Side-chain replacements in a nanobody directed at a peptidoglycan binding-like domain

The surface covered by the starting nanobody combined helices and loops, with a hydrophobic patch bordered by acidic residues and lysines. It belonged to the target, a peptidoglycan binding-like domain-containing protein from Campylobacterales. All complexes were modelled, and the binding outcomes were predicted from them rather than measured.

Target sequence: MKQREAKVSFQALSMGESGTMVYIVQKILNTIGYELKEDGIFSFKTQKAVKEFQETKDTLLVDGIVGYKTMKAIDEMSSISQIDK

Starting nanobody: QVQLVESGGGLVQAGASLRLSCAASGSLSGIKIPRAGWYRQAPGKQRELVAAINTLGDYINYADSVKGRFTISRDRAKNMVYLQMNSLKPEDTAVYYCNFRLLTKSNLENSWGQGTQVTVSS

Structure prediction before any mutation:
Amino acid sequence: MKQREAKVSFQALSMGESGTMVYIVQKILNTIGYELKEDGIFSFKTQKAVKEFQETKDTLLVDGIVGYKTMKAIDEMSSISQIDK
Amino acid sequence: QVQLVESGGGLVQAGASLRLSCAASGSLSGIKIPRAGWYRQAPGKQRELVAAINTLGDYINYADSVKGRFTISRDRAKNMVYLQMNSLKPEDTAVYYCNFRLLTKSNLENSWGQGTQVTVSS
Repeated sequence: MKQREAKVSFQALSMGESGTMVYIVQKILNTIGYELKEDGIFSFKTQKAVKEFQETKDTLLVDGIVGYKTMKAIDEMSSISQIDK
Repeated sequence: QVQLVESGGGLVQAGASLRLSCAASGSLSGIKIPRAGWYRQAPGKQRELVAAINTLGDYINYADSVKGRFTISRDRAKNMVYLQMNSLKPEDTAVYYCNFRLLTKSNLENSWGQGTQVTVSS
């Protein structure tokens, strides 16, 4: 029961939110190359990067919200490292 | 296929300024450019980052050796990236390369220009 509720309860991240999960999203997007401030604040800049990423995927809604599908896609793309600093 | 063309290099005296330009052309349909930048390579040395700028232009990373002298900027509508180089020194002599990081449907790639020579005489 508790594990099934945890699998269903993914918390989407959107503009105006802050915290560790926002910081993690920013770090992953920076691996892709967006070079956001890693301040843990889901600002308009973070939203714009999310929208740009979503626009490259046929299966994602372009809403600037990091839900489960968007988070999974970002994580999968970040594992393809072409250039690091 | 995306093509990058650098321009604005040349031979100048120490203390002078140059402005480099990078134009992207070709098919950009379905492609995003999360990061653009300038790298340089002097003879016998590894290519090094000079400056990088993100999509929105609100985050910029400079090599320590050029901070306060060089300024990167981006014109997203024209797919242009610029490098204003002030107070040039002989150690800035190198071939300067434009780089775009390309995000496609299934891949993350880098596109490079042919390079433009900058030579700074003492």

Each mutant was made from, and compared with, the best design up to that point, here called the template. Replacements always refer to the binder.

1. R101W replaced a CDR3 arginine that only grazed target T31, I32 and G33. Incorporating it was predicted to boost affinity, and the mutant became the template. The tryptophan lay against target I32, G33 and I83, while binder P34 gained contact with target I32 and binder L108 with target I83. The broad indole ring probably suited this nonpolar patch better than a charged group.

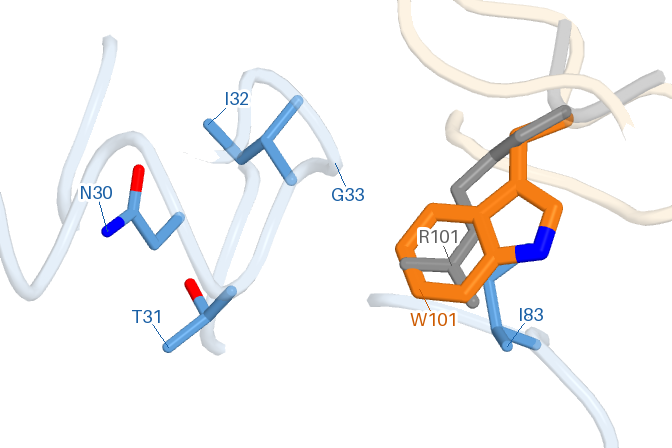
R101W beside target I32, G33 and I83, with the old side chain gray, the new one orange and target residues blue. The close-ups each come from a single predicted structure, whose polar contacts are dashed; a bond that most other predictions lack is treated as absent in the text.

2. K105N altered a CDR3 lysine that formed a salt bridge with target D58 and a backbone hydrogen bond to target K57. Set against the template, its predicted binding was far inferior. The mutant could not be placed reliably on the target. A short, neutral amide presumably could not stand in for the positive charge.

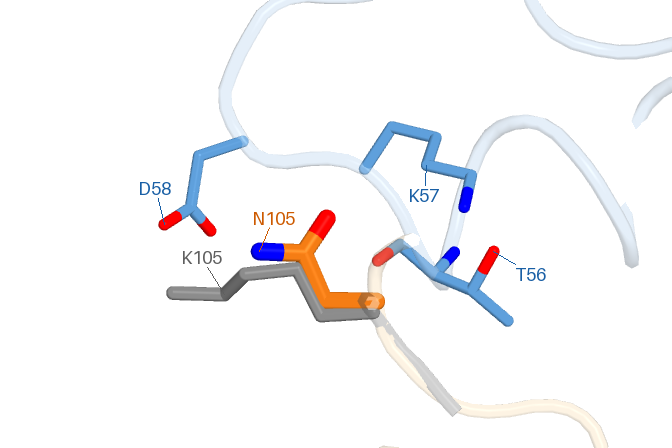
K105N laid onto the template's pose, near target T56, K57 and D58.

3. P34V exchanged the CDR1 proline that rested on target I32, G33 and Y34. Judged against the template, it conferred greatly diminished predicted binding. No dependable complex emerged. Since valine is also small and nonpolar, the shape of the proline ring or its restraint of the backbone may have mattered.

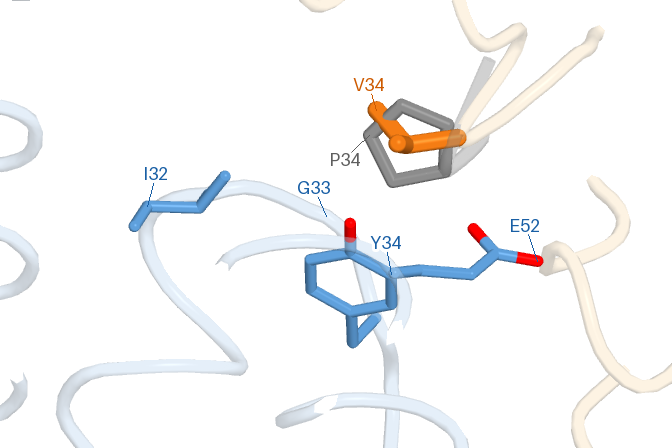
P34V superimposed on the template's pose, with target I32, G33, Y34 and E52.

4. P34L put a longer aliphatic side chain in place of the same proline, against target I32, G33 and Y34. The prediction was that binding went sharply down. The binding mode was uncertain, and the added hydrophobic reach apparently did not compensate for losing the ring.

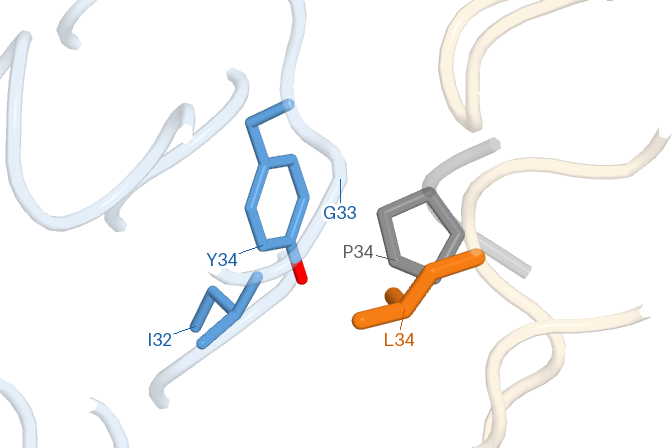
P34L beside target I32, G33 and Y34.

5. W101K+K105R changed both the tryptophan on target I32, G33 and I83 and the lysine paired with target D58. For the binder carrying them, predicted association was disfavored relative to the template. The new arginine kept the salt bridge and backbone hydrogen bond, but the new lysine scarcely reached the target. Binder P34 lost contact with target I32, as did binder L108 and N110 with target I83. This pattern suggested lost hydrophobic packing, although the mutant did not separate the two replacements.

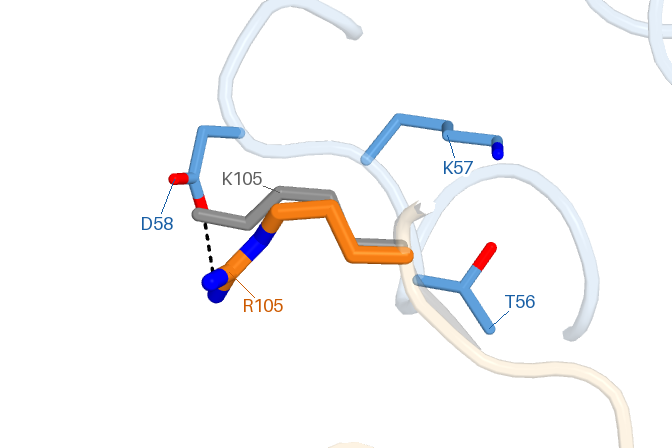
K105R beside target T56, K57 and D58.

6. L108F enlarged a CDR3 leucine that sat against target I32, S81 and I83. In this binder, it was predicted to reduce binding severely. The model gave no trustworthy arrangement, possibly because a rigid aromatic ring was too bulky for the site.

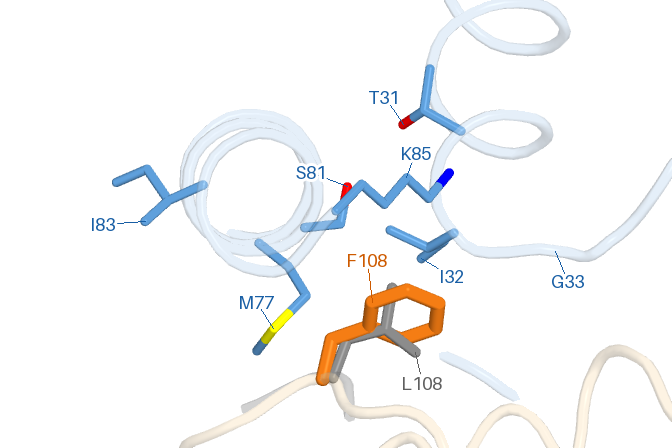
L108F among target I32, M77, S81 and I83.

7. P34F+K105Q removed the proline on target I32, G33 and Y34 together with the lysine bridging to target D58. Incorporating the pair was predicted to reduce affinity greatly. New contacts could not be assigned. Either replacement might have been responsible, given the earlier results of losing the proline or the charge alone.

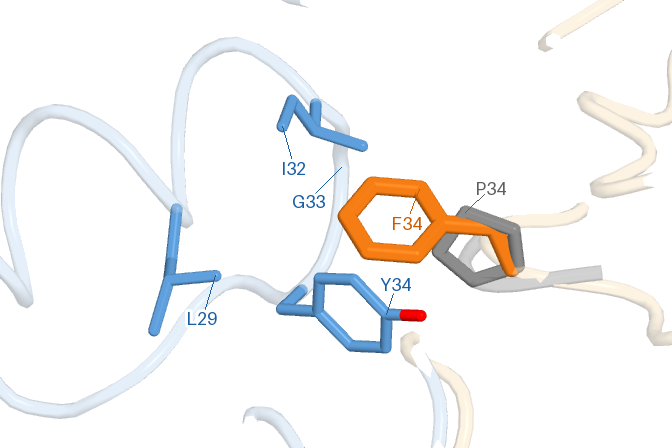
P34F laid onto the template's pose, near target L29, I32, G33 and Y34.

8. L56F replaced a CDR2 leucine that lay against target K45 and K48. Set against the template, its predicted binding was far superior, and it was carried forward. The phenylalanine retained both contacts and also reached target Y34, L36 and A49. Binder T104 gained a backbone hydrogen bond to target K57, while binder T55 lost its hydrogen bond to target E52. The ring likely filled a nonpolar recess, lined partly by the lysines' hydrocarbon stems, that leucine had occupied incompletely.

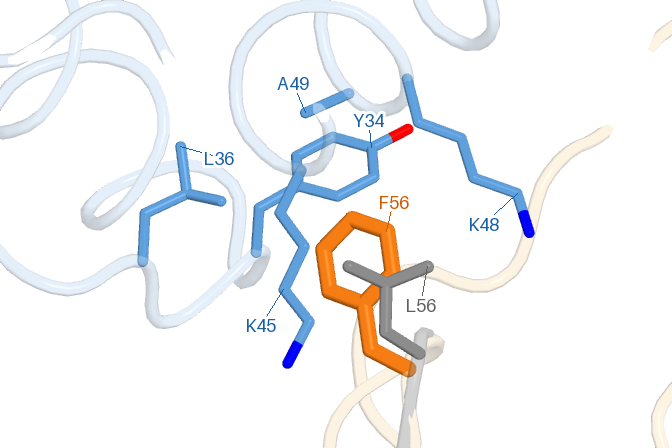
L56F among target Y34, L36, K45, K48 and A49.

9. W101K, this time alone, removed the tryptophan covering target I32, G33 and I83. Judged against the new template, it conferred much diminished predicted binding. The lysine merely brushed target T31, I32 and G33, and binder L108 lost a backbone hydrogen bond with target Q82. Binder R35 gained packing against target E35, and binder T55 regained its bond to target E52, but these apparently could not offset the missing aromatic surface.

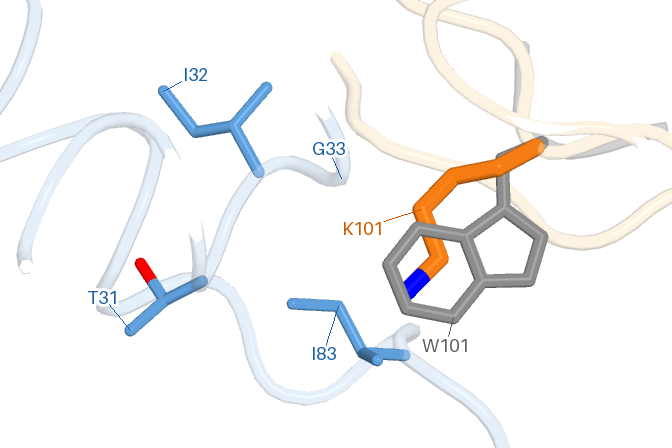
W101K beside target T31, I32, G33 and I83.

10. R35K+K105R exchanged two basic residues: the CDR1 arginine that touched target G33 and paired with target E35, and the CDR3 lysine paired with target D58. The prediction was that binding went up, and both replacements entered the template. Both salt bridges persisted, binder K35 also packed against target E35, and binder N110 gained a hydrogen bond to the backbone of target D84. Keeping the charges while altering their reach may have improved the fit, but neither replacement could be credited alone.

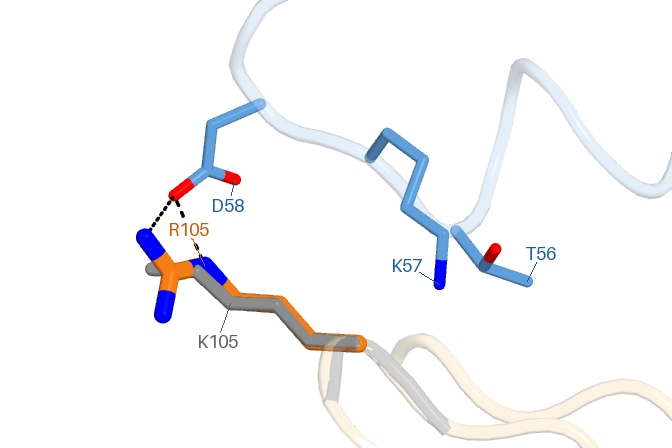
K105R with target T56, K57 and D58.

11. P34A+L108F shrank the proline on target I32, G33 and Y34 and enlarged the leucine on target I32, M77, S81 and I83. For the binder carrying both, predicted association was strongly disfavored relative to the template. No reliable binding geometry was obtained. L108F had been damaging by itself, so the result said little about the alanine.

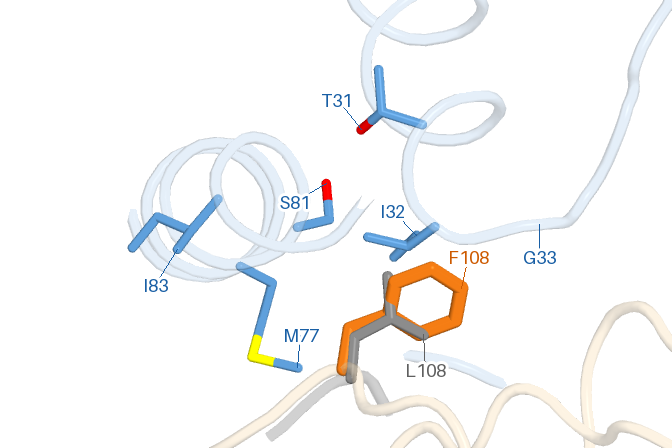
L108F with target I32, M77, S81 and I83.

12. D58N neutralized the binder's CDR2 aspartate, which lay against target K45 and formed a salt bridge with it. In this binder, it was predicted to reduce binding drastically. The mutant's placement was uncertain. Because asparagine is nearly the same size, the lost charge was the likeliest cause.

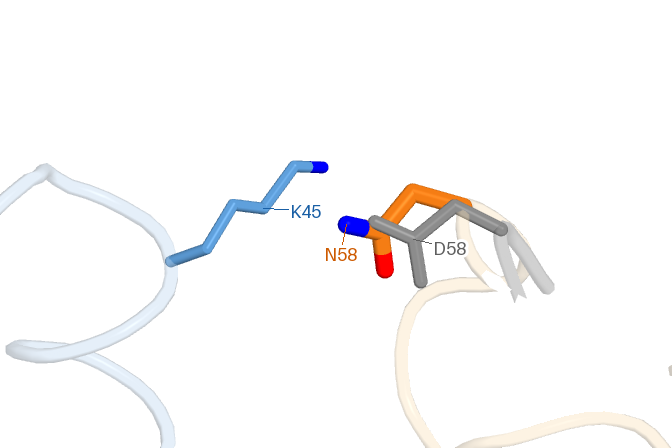
D58N beside target K45.

13. N54D introduced a charge at a CDR2 asparagine that touched target E35 and hydrogen-bonded to the backbone of target Y34 and E35. Incorporating it was predicted to reduce affinity steeply. No credible complex resulted. Aspartate lacks the amide's hydrogen-bond donor, and it may also have been repelled by target E35.

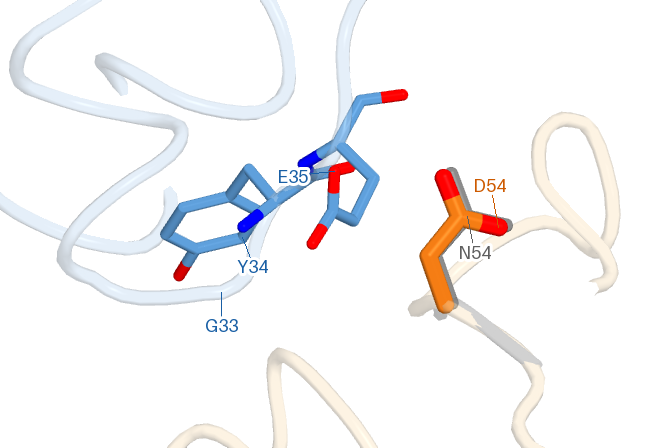
N54D superimposed on the template's pose, near target G33, Y34 and E35.

14. S106R lengthened a CDR3 serine that made only glancing contact with target K57, M77 and I80. Set against the template, its predicted binding was essentially indistinguishable, and it was not retained. The arginine likewise only skimmed target K57 and I80, suggesting that this side chain contributed little.

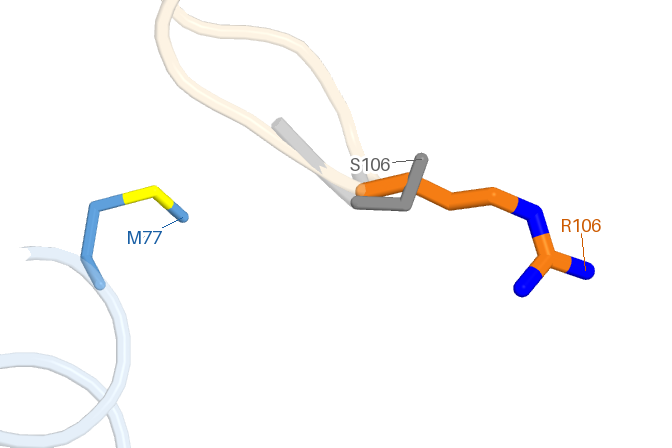
S106R near target M77.

15. P34W+E109V replaced the proline on target I32, G33 and Y34 and a CDR3 glutamate that hardly met target Q82 and I83. Judged against the template, the pair conferred severely diminished predicted binding. The interface could not be modelled with confidence. Loss of the proline was a plausible cause, although the effect of E109V remained unknown.

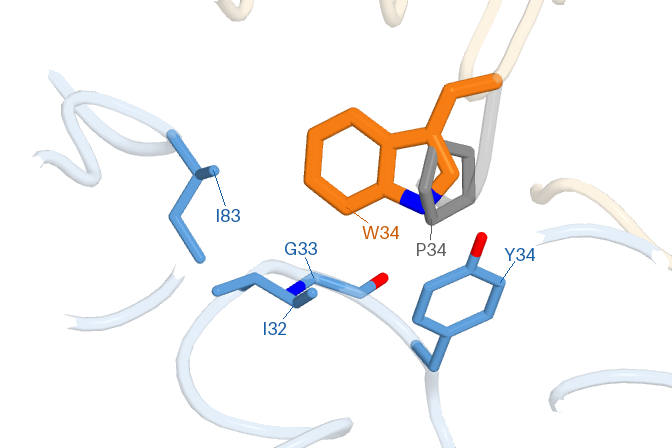
P34W beside target I32, G33, Y34 and I83.

16. L108N put a polar residue in place of the leucine that contacted target I32, M77, S81 and I83 and shared a backbone hydrogen bond with target Q82. The prediction was that binding stayed about flat, and the template was kept. The asparagine preserved those contacts and added hydrogen bonds to target S81 and the backbone of target I32. These may have balanced the cost of burying an amide; taken with L108F, the result suggested that size mattered more here than polarity.

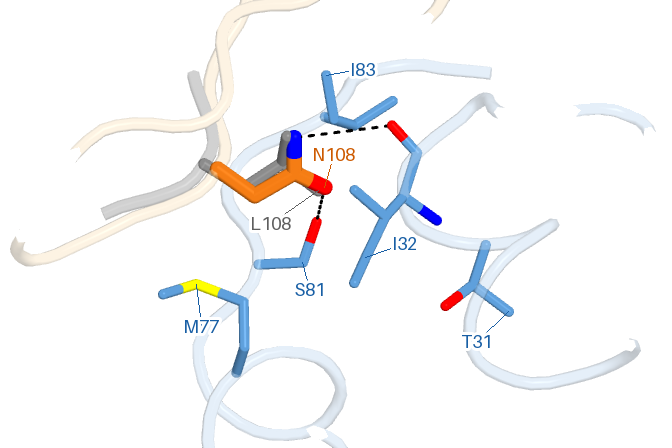
L108N among target T31, I32, M77, S81 and I83.

The best design overall was mutant 10, which carried R35K+L56F+R101W+K105R and was predicted to bind far better than the starting nanobody, with a confidently modelled interface.

Final sequence: QVQLVESGGGLVQAGASLRLSCAASGSLSGIKIPKAGWYRQAPGKQRELVAAINTFGDYINYADSVKGRFTISRDRAKNMVYLQMNSLKPEDTAVYYCNFWLLTRSNLENSWGQGTQVTVSS

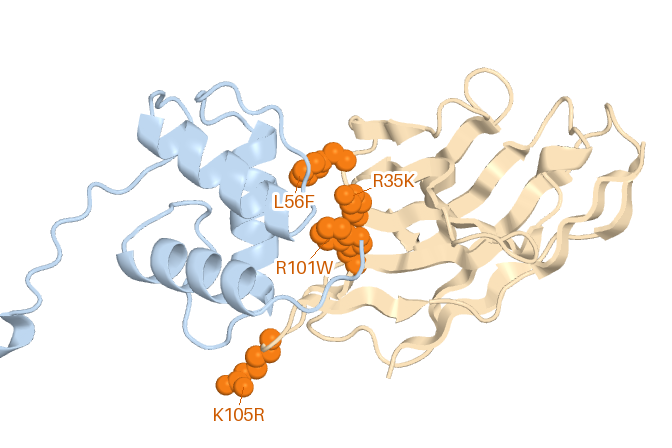
The final complex, with the target pale blue, the binder pale orange and the side chains that differ from the start as orange spheres.

The predictions favored aromatic side chains at two binder positions: F56, between target Y34, L36 and the helix bearing K45, K48 and A49, and W101, over target I32, G33 and I83. They also favored complementary charges, with binder K35 facing target E35, binder R105 facing target D58, and binder D58 facing target K45. Along the target stretch from I32 to E35, they preferred proline at binder position 34 and a neutral amide at 54. Binder L103 on the hydrophobic patch and binder K32, paired with target E55, also belonged to the interface but were never varied. Binder position 108 accepted leucine or the similarly sized asparagine, and 106 tolerated arginine. The changes to avoid in the binder, on these predictions, were replacing P34, neutralizing position 58 or 105, placing an acid at 54, trading W101 for lysine, and putting phenylalanine at 108.